Q: A phenylalanine lies between a lysine and a histidine on one strand of our target, 7,8-dihydroneopterin aldolase from a Chitinophagaceae bacterium. The binder is a nanobody, numbered sequentially rather than by an antibody scheme.

Target: MLTISLEDMKFHSGHGIYPEEKVIGNDFIVDISVSIEDKVPVDHLSQTVDYEKVYDTLSEEMGKVTPMLETLAYSCISKIKEDFPQSKTIKIKISKLHPPMPGEVGKSTITLDKTFDN

Starting nanobody: EVQLVESGGGLVQAGDSLRLSCTASGRTSGIIAMAWFRQAPGKEREFVSVIKLIRGIADYADSVRGRFSISADSAKNTVYLQMNSLKPEDTAVYYCAVSEWFYFNGWSREENFEHWGQGTQVTVSS

Predicted structure:
Amino acid sequence: MLTISLEDMKFHSGHGIYPEEKVIGNDFIVDISVSIEDKVPVDHLSQTVDYEKVYDTLSEEMGKVTPMLETLAYSCISKIKEDFPQSKTIKIKISKLHPPMPGEVGKSTITLDKTFDN
Amino acid sequence: EVQLVESGGGLVQAGDSLRLSCTASGRTSGIIAMAWFRQAPGKEREFVSVIKLIRGIADYADSVRGRFSISADSAKNTVYLQMNSLKPEDTAVYYCAVSEWFYFNGWSREENFEHWGQGTQVTVSS
Repeated sequence: MLTISLEDMKFHSGHGIYPEEKVIGNDFIVDISVSIEDKVPVDHLSQTVDYEKVYDTLSEEMGKVTPMLETLAYSCISKIKEDFPQSKTIKIKISKLHPPMPGEVGKSTITLDKTFDN
Repeated sequence: EVQLVESGGGLVQAGDSLRLSCTASGRTSGIIAMAWFRQAPGKEREFVSVIKLIRGIADYADSVRGRFSISADSAKNTVYLQMNSLKPEDTAVYYCAVSEWFYFNGWSREENFEHWGQGTQVTVSS
């Protein structure tokens, strides 16, 4: 199993249920891992997961302001699976820094891990 | 901390070309965009050009589109601004800036850039 990971991708976006979040925005950290079968030697970018395409796709989805981070996570995984149909697993972690909630919380995190029958 | 050093400024005649460069050093691994802004005497600082590093996608202010070209050498953490067909109104201090966060409210906004160089003077005489 070959896994390609992008970590600590930084986005400032308006995701959240509160109207103020759409205007001011929050800081988000995104991590993603995509796993494929590794039985073939890879000597061309089209034979593996193109990390620049992964970043581009995620940046598009992160620009679509979404109230529920769970919904955003499903959307991101769905678009990545469309881009890389050979994916066996896709795991995404979306962290909102300094979330607007009672108490002192450094970040809130949603993790979604999907396995595909190909 | 990220440090930015601009170079390549100078005095030229209208119609001439200049090439500016800006090298980032220090904690550079998180840089996702590099940009040029400029400030003419008595005016507010204005956007000139930006390049997003992951795919090399560039954008330009309307006043320089077609005359200026931005490019990057990611291996050297360096951005270049090729300035052709220079006009006296291009006279300004040119500032390099970098962003570590992806913003969706546009790349021409100076508040979206966290680190700035000291600037290099470009003077275009008629």

How do they meet?

A: Every structure and outcome here is computed, and none is a binding measurement. The nanobody's CDR3 runs along that strand, Phe102 forming backbone hydrogen bonds with target Lys10 and His12. Trp101, Phe102 and Phe104 surround target Phe11, and Tyr103 rests against target His12. From CDR2, Ile54 and Arg55 touch a target helix bearing Glu52, Tyr55 and Asp56. This design is the first baseline.

Q: What do F102L and F104Y do in the first round?

A: Together they rank about level with the baseline, which stays. Leu102 keeps the backbone bonds but loses target Tyr55. Tyr104 gives up target His12 and hydrogen-bonds to the backbone of target Ser59. These small changes may offset each other.

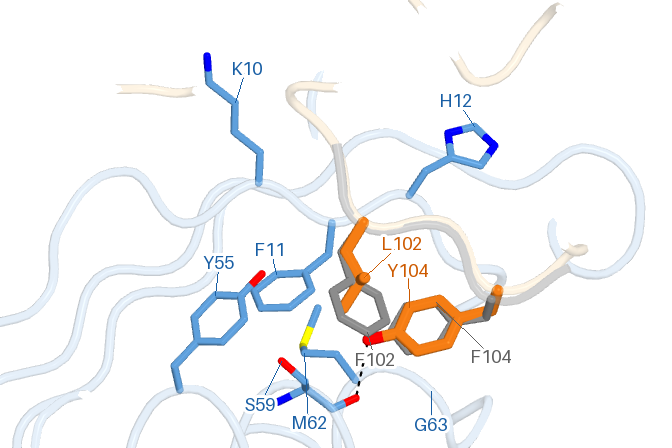
F102L and F104Y near target Phe11, Tyr55 and Ser59, with old side chains gray, new ones orange and target residues blue. These views use one predicted model apiece and draw its polar contacts as dashes; the discussion ignores those that don't recur across predictions.

Q: And R55K with F102V?

A: The pair is predicted to strengthen binding and becomes the baseline. Arg55 merely touched target Glu52, whereas Lys55 forms a salt bridge with target Asp56. Val102 retains the backbone bonds and target Phe11 while releasing Tyr55 and Ser59, and the nanobody's Ile54 leaves target Glu52. The charge pairing plausibly outweighs the lost packing.

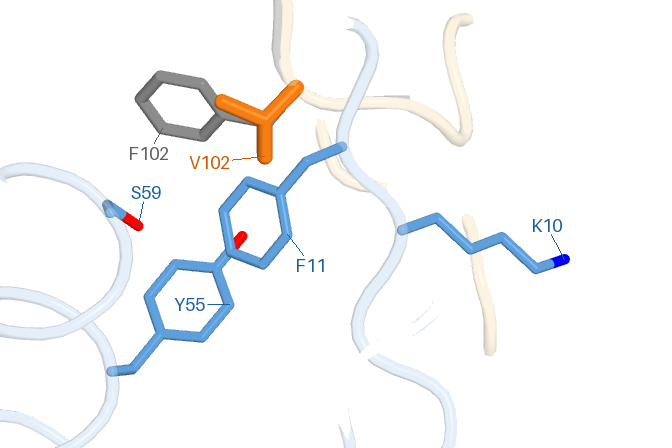
F102V beside target Lys10, Phe11, Tyr55 and Ser59.

Q: How about I32L and W101E?

A: They bring a large predicted loss and are dropped. The model cannot place this variant reliably. Ile32 in CDR1 only grazed target Tyr55, while Trp101 covered target Lys10, Phe11 and Asp27. Replacing that broad ring with a negative charge near an aspartate is the likelier cause.

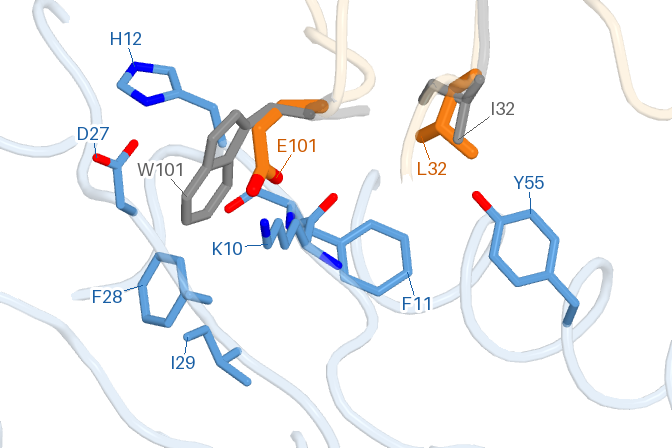
W101E and I32L laid onto the earlier pose, near target Phe11, Asp27 and Tyr55.

Q: What follows from I54R, V102E and Y103R?

A: This variant ranks better, and all three edits carry forward. Like isoleucine, Arg54 touches target Tyr55, but it adds salt bridges to the acidic Glu52 and Asp56. Glu102 keeps valine's contacts and hydrogen-bonds to target Tyr55, while Arg103 takes over against target His12. The new polar pairings may explain the gain, though none is tested alone.

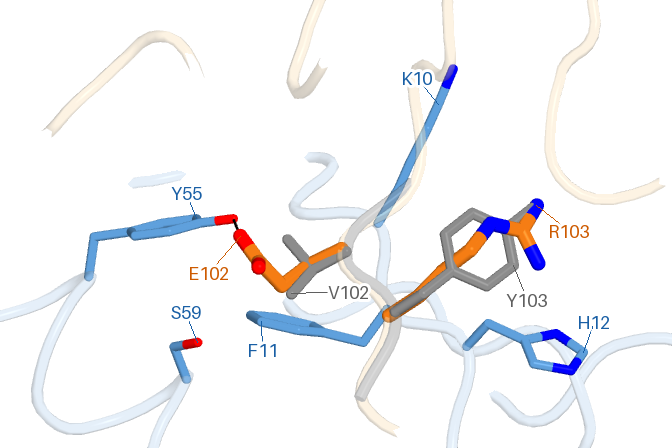
V102E and Y103R with target Phe11, His12 and Tyr55.

Q: Suppose K52E is combined with E102V?

A: The prediction is essentially unchanged, so the baseline stands. Nanobody position 52 has no lasting target contact either way. Val102 loses the hydrogen bond to target Tyr55, while Arg54 gains one to the backbone of target Glu52. The bond to Tyr55 seems dispensable here.

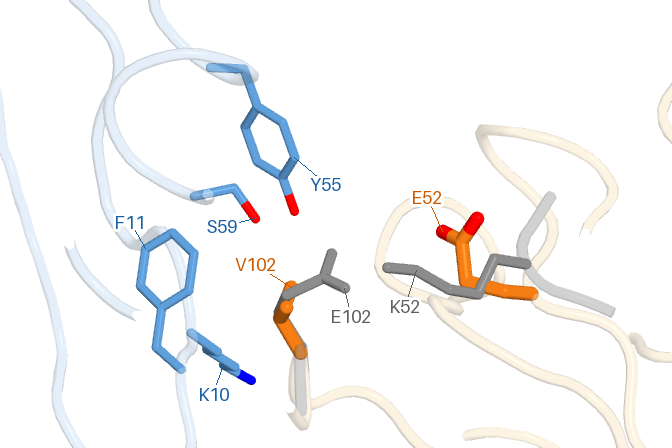
E102V and K52E, with target Phe11 and Tyr55 among the residues drawn.

Q: Where do W101I and F104Y land?

A: They rank far worse and are discarded. Ile101 reaches only target Phe11, where tryptophan also spanned Lys10, Asp27 and Ile29. Tyr104 and Glu102 gain hydrogen bonds to target Ser59, but Tyr104 leaves Phe11, Glu102 loses its backbone bond to target Lys10, and Lys55 loses its salt bridge. A smaller residue at 101 may loosen the whole loop.

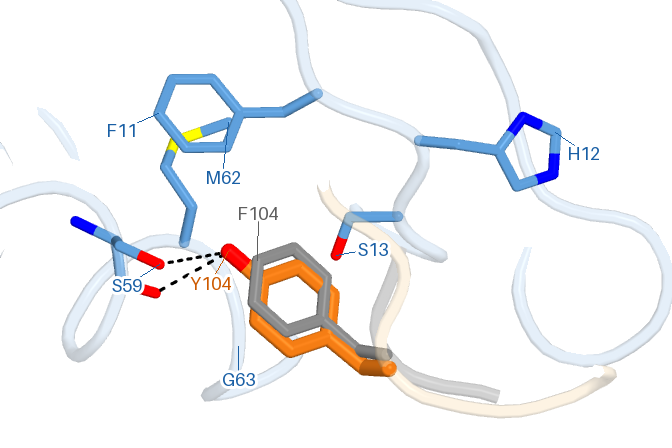
F104Y among target Phe11, Ser59, Met62 and Gly63.

Q: What about E102N with R103K?

A: That is computed to be strongly unfavorable, leaving the baseline in place. Asn102 preserves glutamate's contacts and adds a hydrogen bond to target Ser59, and Lys103 still touches target His12. The contacts do not explain the loss.

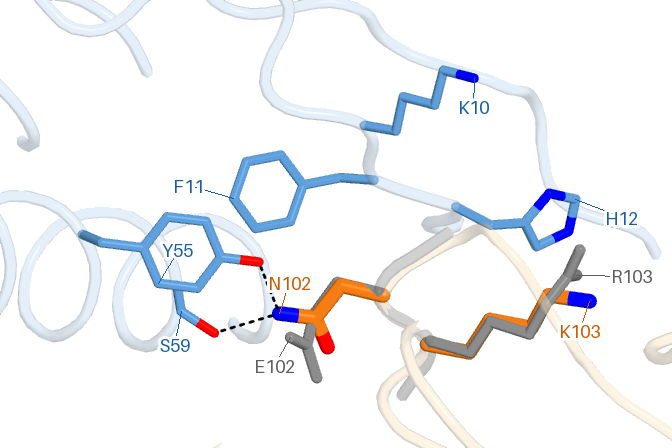
E102N and R103K near target His12, Tyr55 and Ser59.

Q: And R103D with F104Y?

A: They are predicted to weaken binding greatly and are not kept. Asp103 stays against target His12. Tyr104 adds hydrogen bonds to the backbones of target His12 and Ser59, and Asn105 to those of Lys22 and Val23. However, Lys55 loses target Asp56. That broken bridge or the charge reversal at 103 could be responsible.

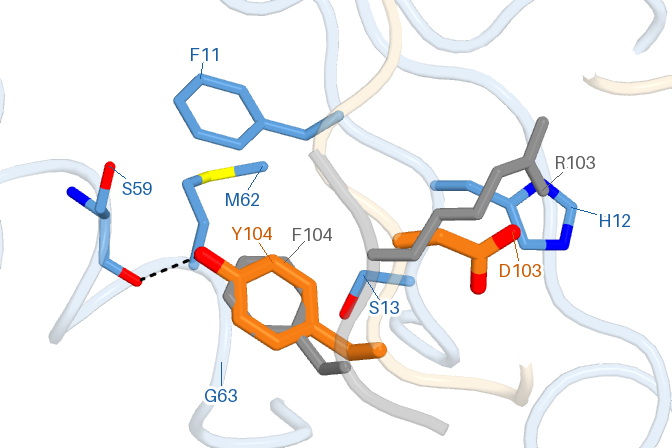
F104Y and R103D with target His12, Ser59 and Met62.

Q: How do R54F, R103K and F104Y fare?

A: The result is a large predicted loss, so none stays. Phe54 touches target Glu52 and Tyr55 but cannot form arginine's salt bridges. Lys103 remains at target His12, while Tyr104 moves from target Phe11, Ser59, Met62 and Gly63 toward Gly14 and Lys22. The nanobody's Arg27 also nears target Lys10, a potentially repulsive pairing.

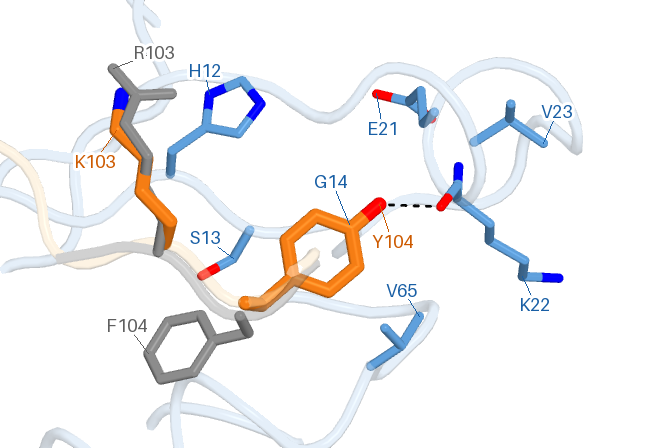
F104Y and R103K near target His12, Gly14 and Lys22.

Q: What happens with I32E, R54N and E102F?

A: The trio ranks far worse and is set aside. No dependable binding arrangement emerges. Phenylalanine at 102 was accommodated at the start, so suspicion falls more on removing Arg54's positive charge and adding a negative one at 32, both near the target's acidic helix.

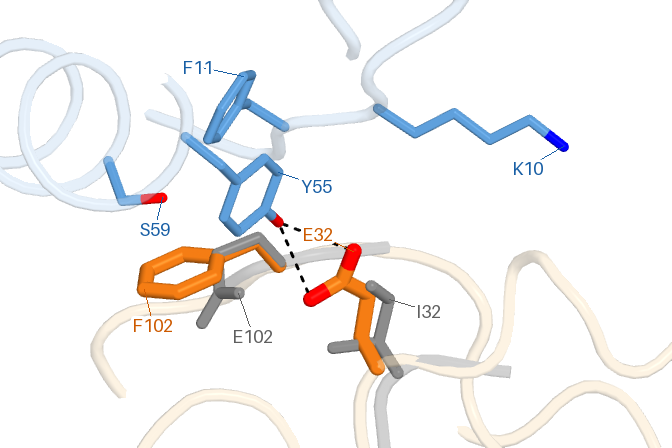
E102F and I32E beside target Phe11, Tyr55 and Ser59.

Q: And K52I, R103Y and W107D?

A: These are computed to be highly unfavorable and are dropped. The variant's placement is uncertain. Neither Lys52 nor Trp107 of the nanobody touched the target consistently, and tyrosine at 103 met target His12 in earlier baselines. Perhaps the edits disturb the nanobody's own loop structure.

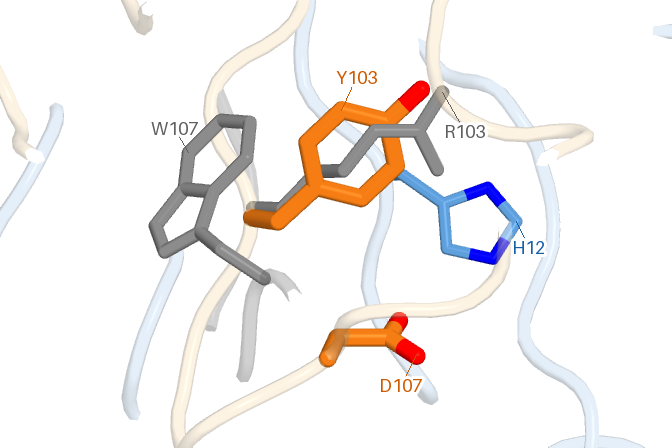
R103Y and W107D with target His12.

Q: What comes of K55G, E102Y and F113Y?

A: Binding is predicted to weaken sharply, and the baseline holds. Gly55 forfeits the salt bridge to target Asp56. Tyr102 keeps the backbone bonds but trades a hydrogen bond with target Tyr55 for packing against Tyr55 and Ser59. Position 113 makes no regular contact before or after. The missing lysine is a plausible cause.

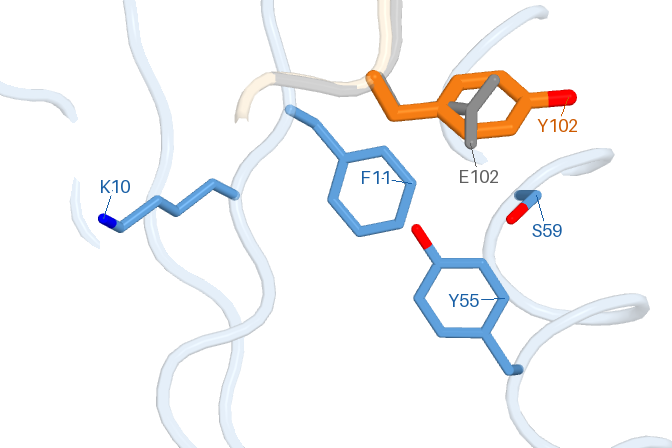
E102Y near target Phe11, Tyr55 and Ser59.

Q: How do R103L and F104L compare?

A: They give a predicted gain and form the new baseline. Leu103 replaces arginine against target His12. Leu104 releases target Ser59, keeps Phe11, Ser13, Met62 and Gly63, and adds a backbone bond with His12. Trp101 now reaches target Leu97, and Asn105 touches target Ser13 and bonds to Lys22's backbone. The leucines may let the loop settle closer.

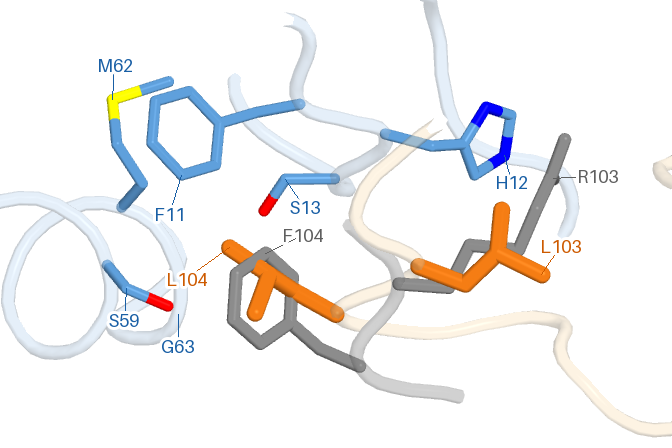
F104L and R103L with target Phe11, His12 and Met62.

Q: What about E102G and L103K?

A: They rank far worse and are not retained. The model finds no trustworthy fit. Glycine removes the side chain that met target Phe11 and Tyr55, and its flexibility may undermine the backbone pairing. Lysine at 103, beside target His12, has also appeared in earlier losses, though never alone.

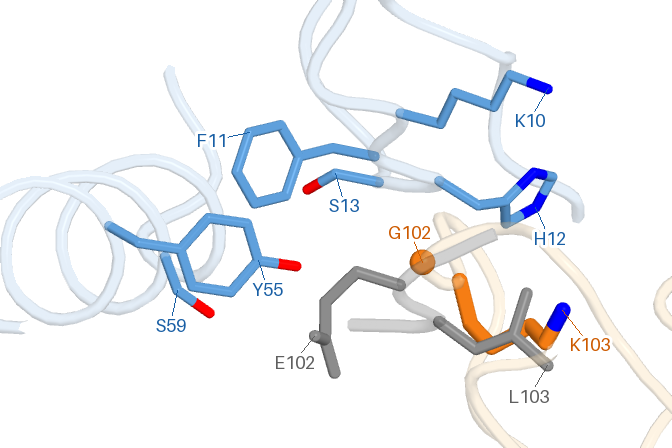
E102G and L103K laid onto the earlier pose, near target Phe11, His12 and Tyr55.

Q: And E102V, L104Y and N105G?

A: The set is computed to be very unfavorable and is rejected. Its position on the target is unresolved. Valine at 102 was tolerated earlier, which points toward replacing Leu104, nestled by target Phe11 and Met62, or Asn105, bonded to target Lys22's backbone.

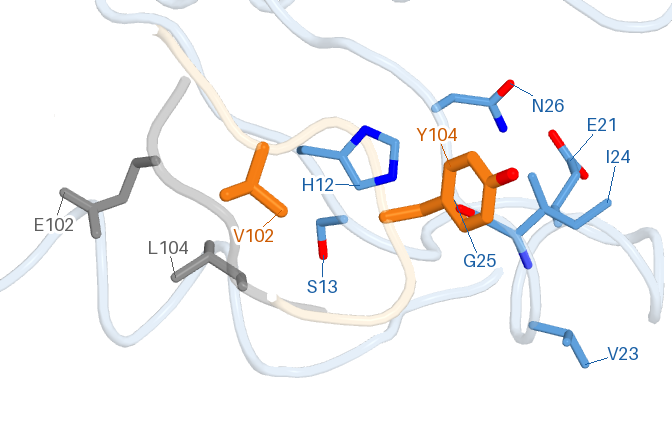
L104Y and E102V laid onto the earlier pose, with target His12, Ser13 and Val23.

Q: What do E100Q and N112W do?

A: They rank worse, so the baseline remains. Position 100 only brushes target Lys10 either way. Asn112 touched target His12, whereas Trp112 touches and hydrogen-bonds to both His12 and Ile24. Asn105 exchanges its bond to target Lys22's backbone for bonds to Gly14 and Gly63. That shift, or losing a negative charge near target Lys10, might outweigh the additions.

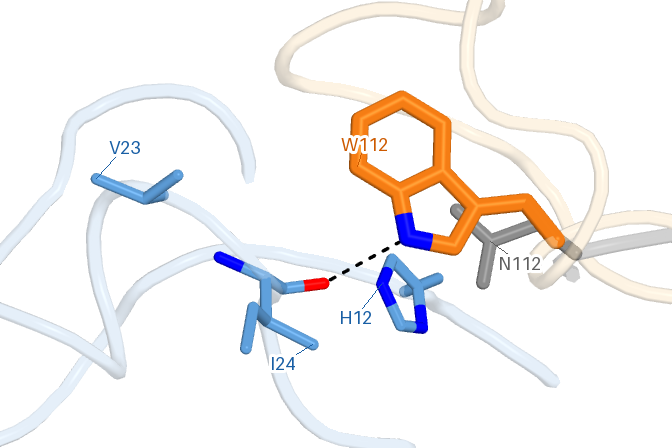
N112W beside target His12, Val23 and Ile24.

Q: How about L104F with R109L?

A: That is a large predicted loss, and neither is kept. Phe104 swaps target Ser13 for Ser59, and Leu109 loses arginine's contact with target Ile24. Glu100 gains a salt bridge to target Lys10, but Trp101, Asn105 and Asn112 lose target Leu97, Ser13 and His12 respectively. Phenylalanine served in earlier baselines, so Arg109 may matter here.

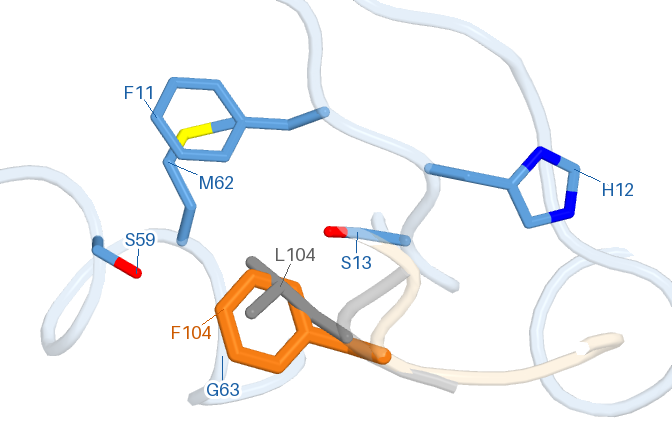
L104F among target Phe11, Ser13, Ser59 and Met62.

Q: And W101R, L104V and R109L?

A: They are predicted to weaken binding severely and are discarded. No reliable complex is modelled. Arginine replaces the ring spanning target Phe11, Ile29 and Leu97, shorter valine may not reach target Met62, and the arginine that met target Ile24 is gone. Any of these could contribute.

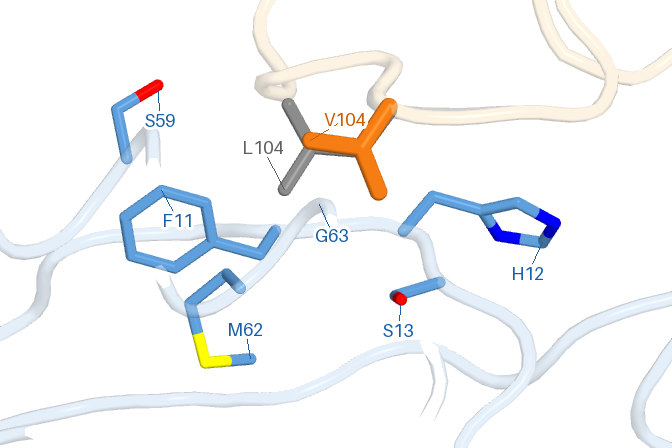
L104V near target Phe11, Met62 and Gly63.

Q: Which design is best overall?

A: The baseline from round 13, carrying I54R, R55K, F102E, Y103L and F104L. It ranks far better than the start, and its interface is predicted with confidence.

Final nanobody: EVQLVESGGGLVQAGDSLRLSCTASGRTSGIIAMAWFRQAPGKEREFVSVIKLRKGIADYADSVRGRFSISADSAKNTVYLQMNSLKPEDTAVYYCAVSEWELLNGWSREENFEHWGQGTQVTVSS

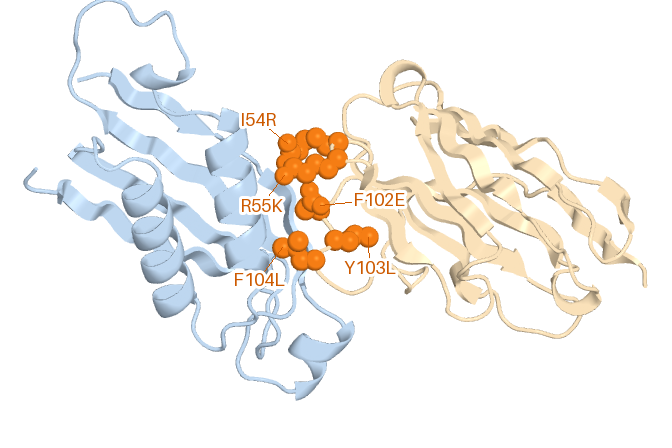
The final complex, with the target pale blue, the nanobody pale orange and side chains that differ from the start as orange spheres.

Q: What does this target want from a binder?

A: The predictions favor a CDR3 whose backbone pairs with target Lys10 and His12 through positions 102 and 104. They favor a broad aromatic at 101, with tryptophan covering target Phe11, Ile29 and Leu97, and leucines at 103 and 104 against target His12 and the Phe11–Met62 patch. Position 102 accepts several side chains, with glutamate adding a hydrogen bond to target Tyr55. In CDR2, positive Arg54 and Lys55 both pair with target Asp56, while CDR3's Asn105, Arg109 and Asn112 support the edge at target Lys22, Ile24 and His12.

The predictions disfavor variants that replace Trp101, remove either of those CDR2 charges or Arg109, or put glycine at 102 or lysine or aspartate at 103. Tyrosine at 104 never accompanies a gain, and extra hydrogen bonds do not guarantee one. Because every round combines edits, these preferences remain inferences.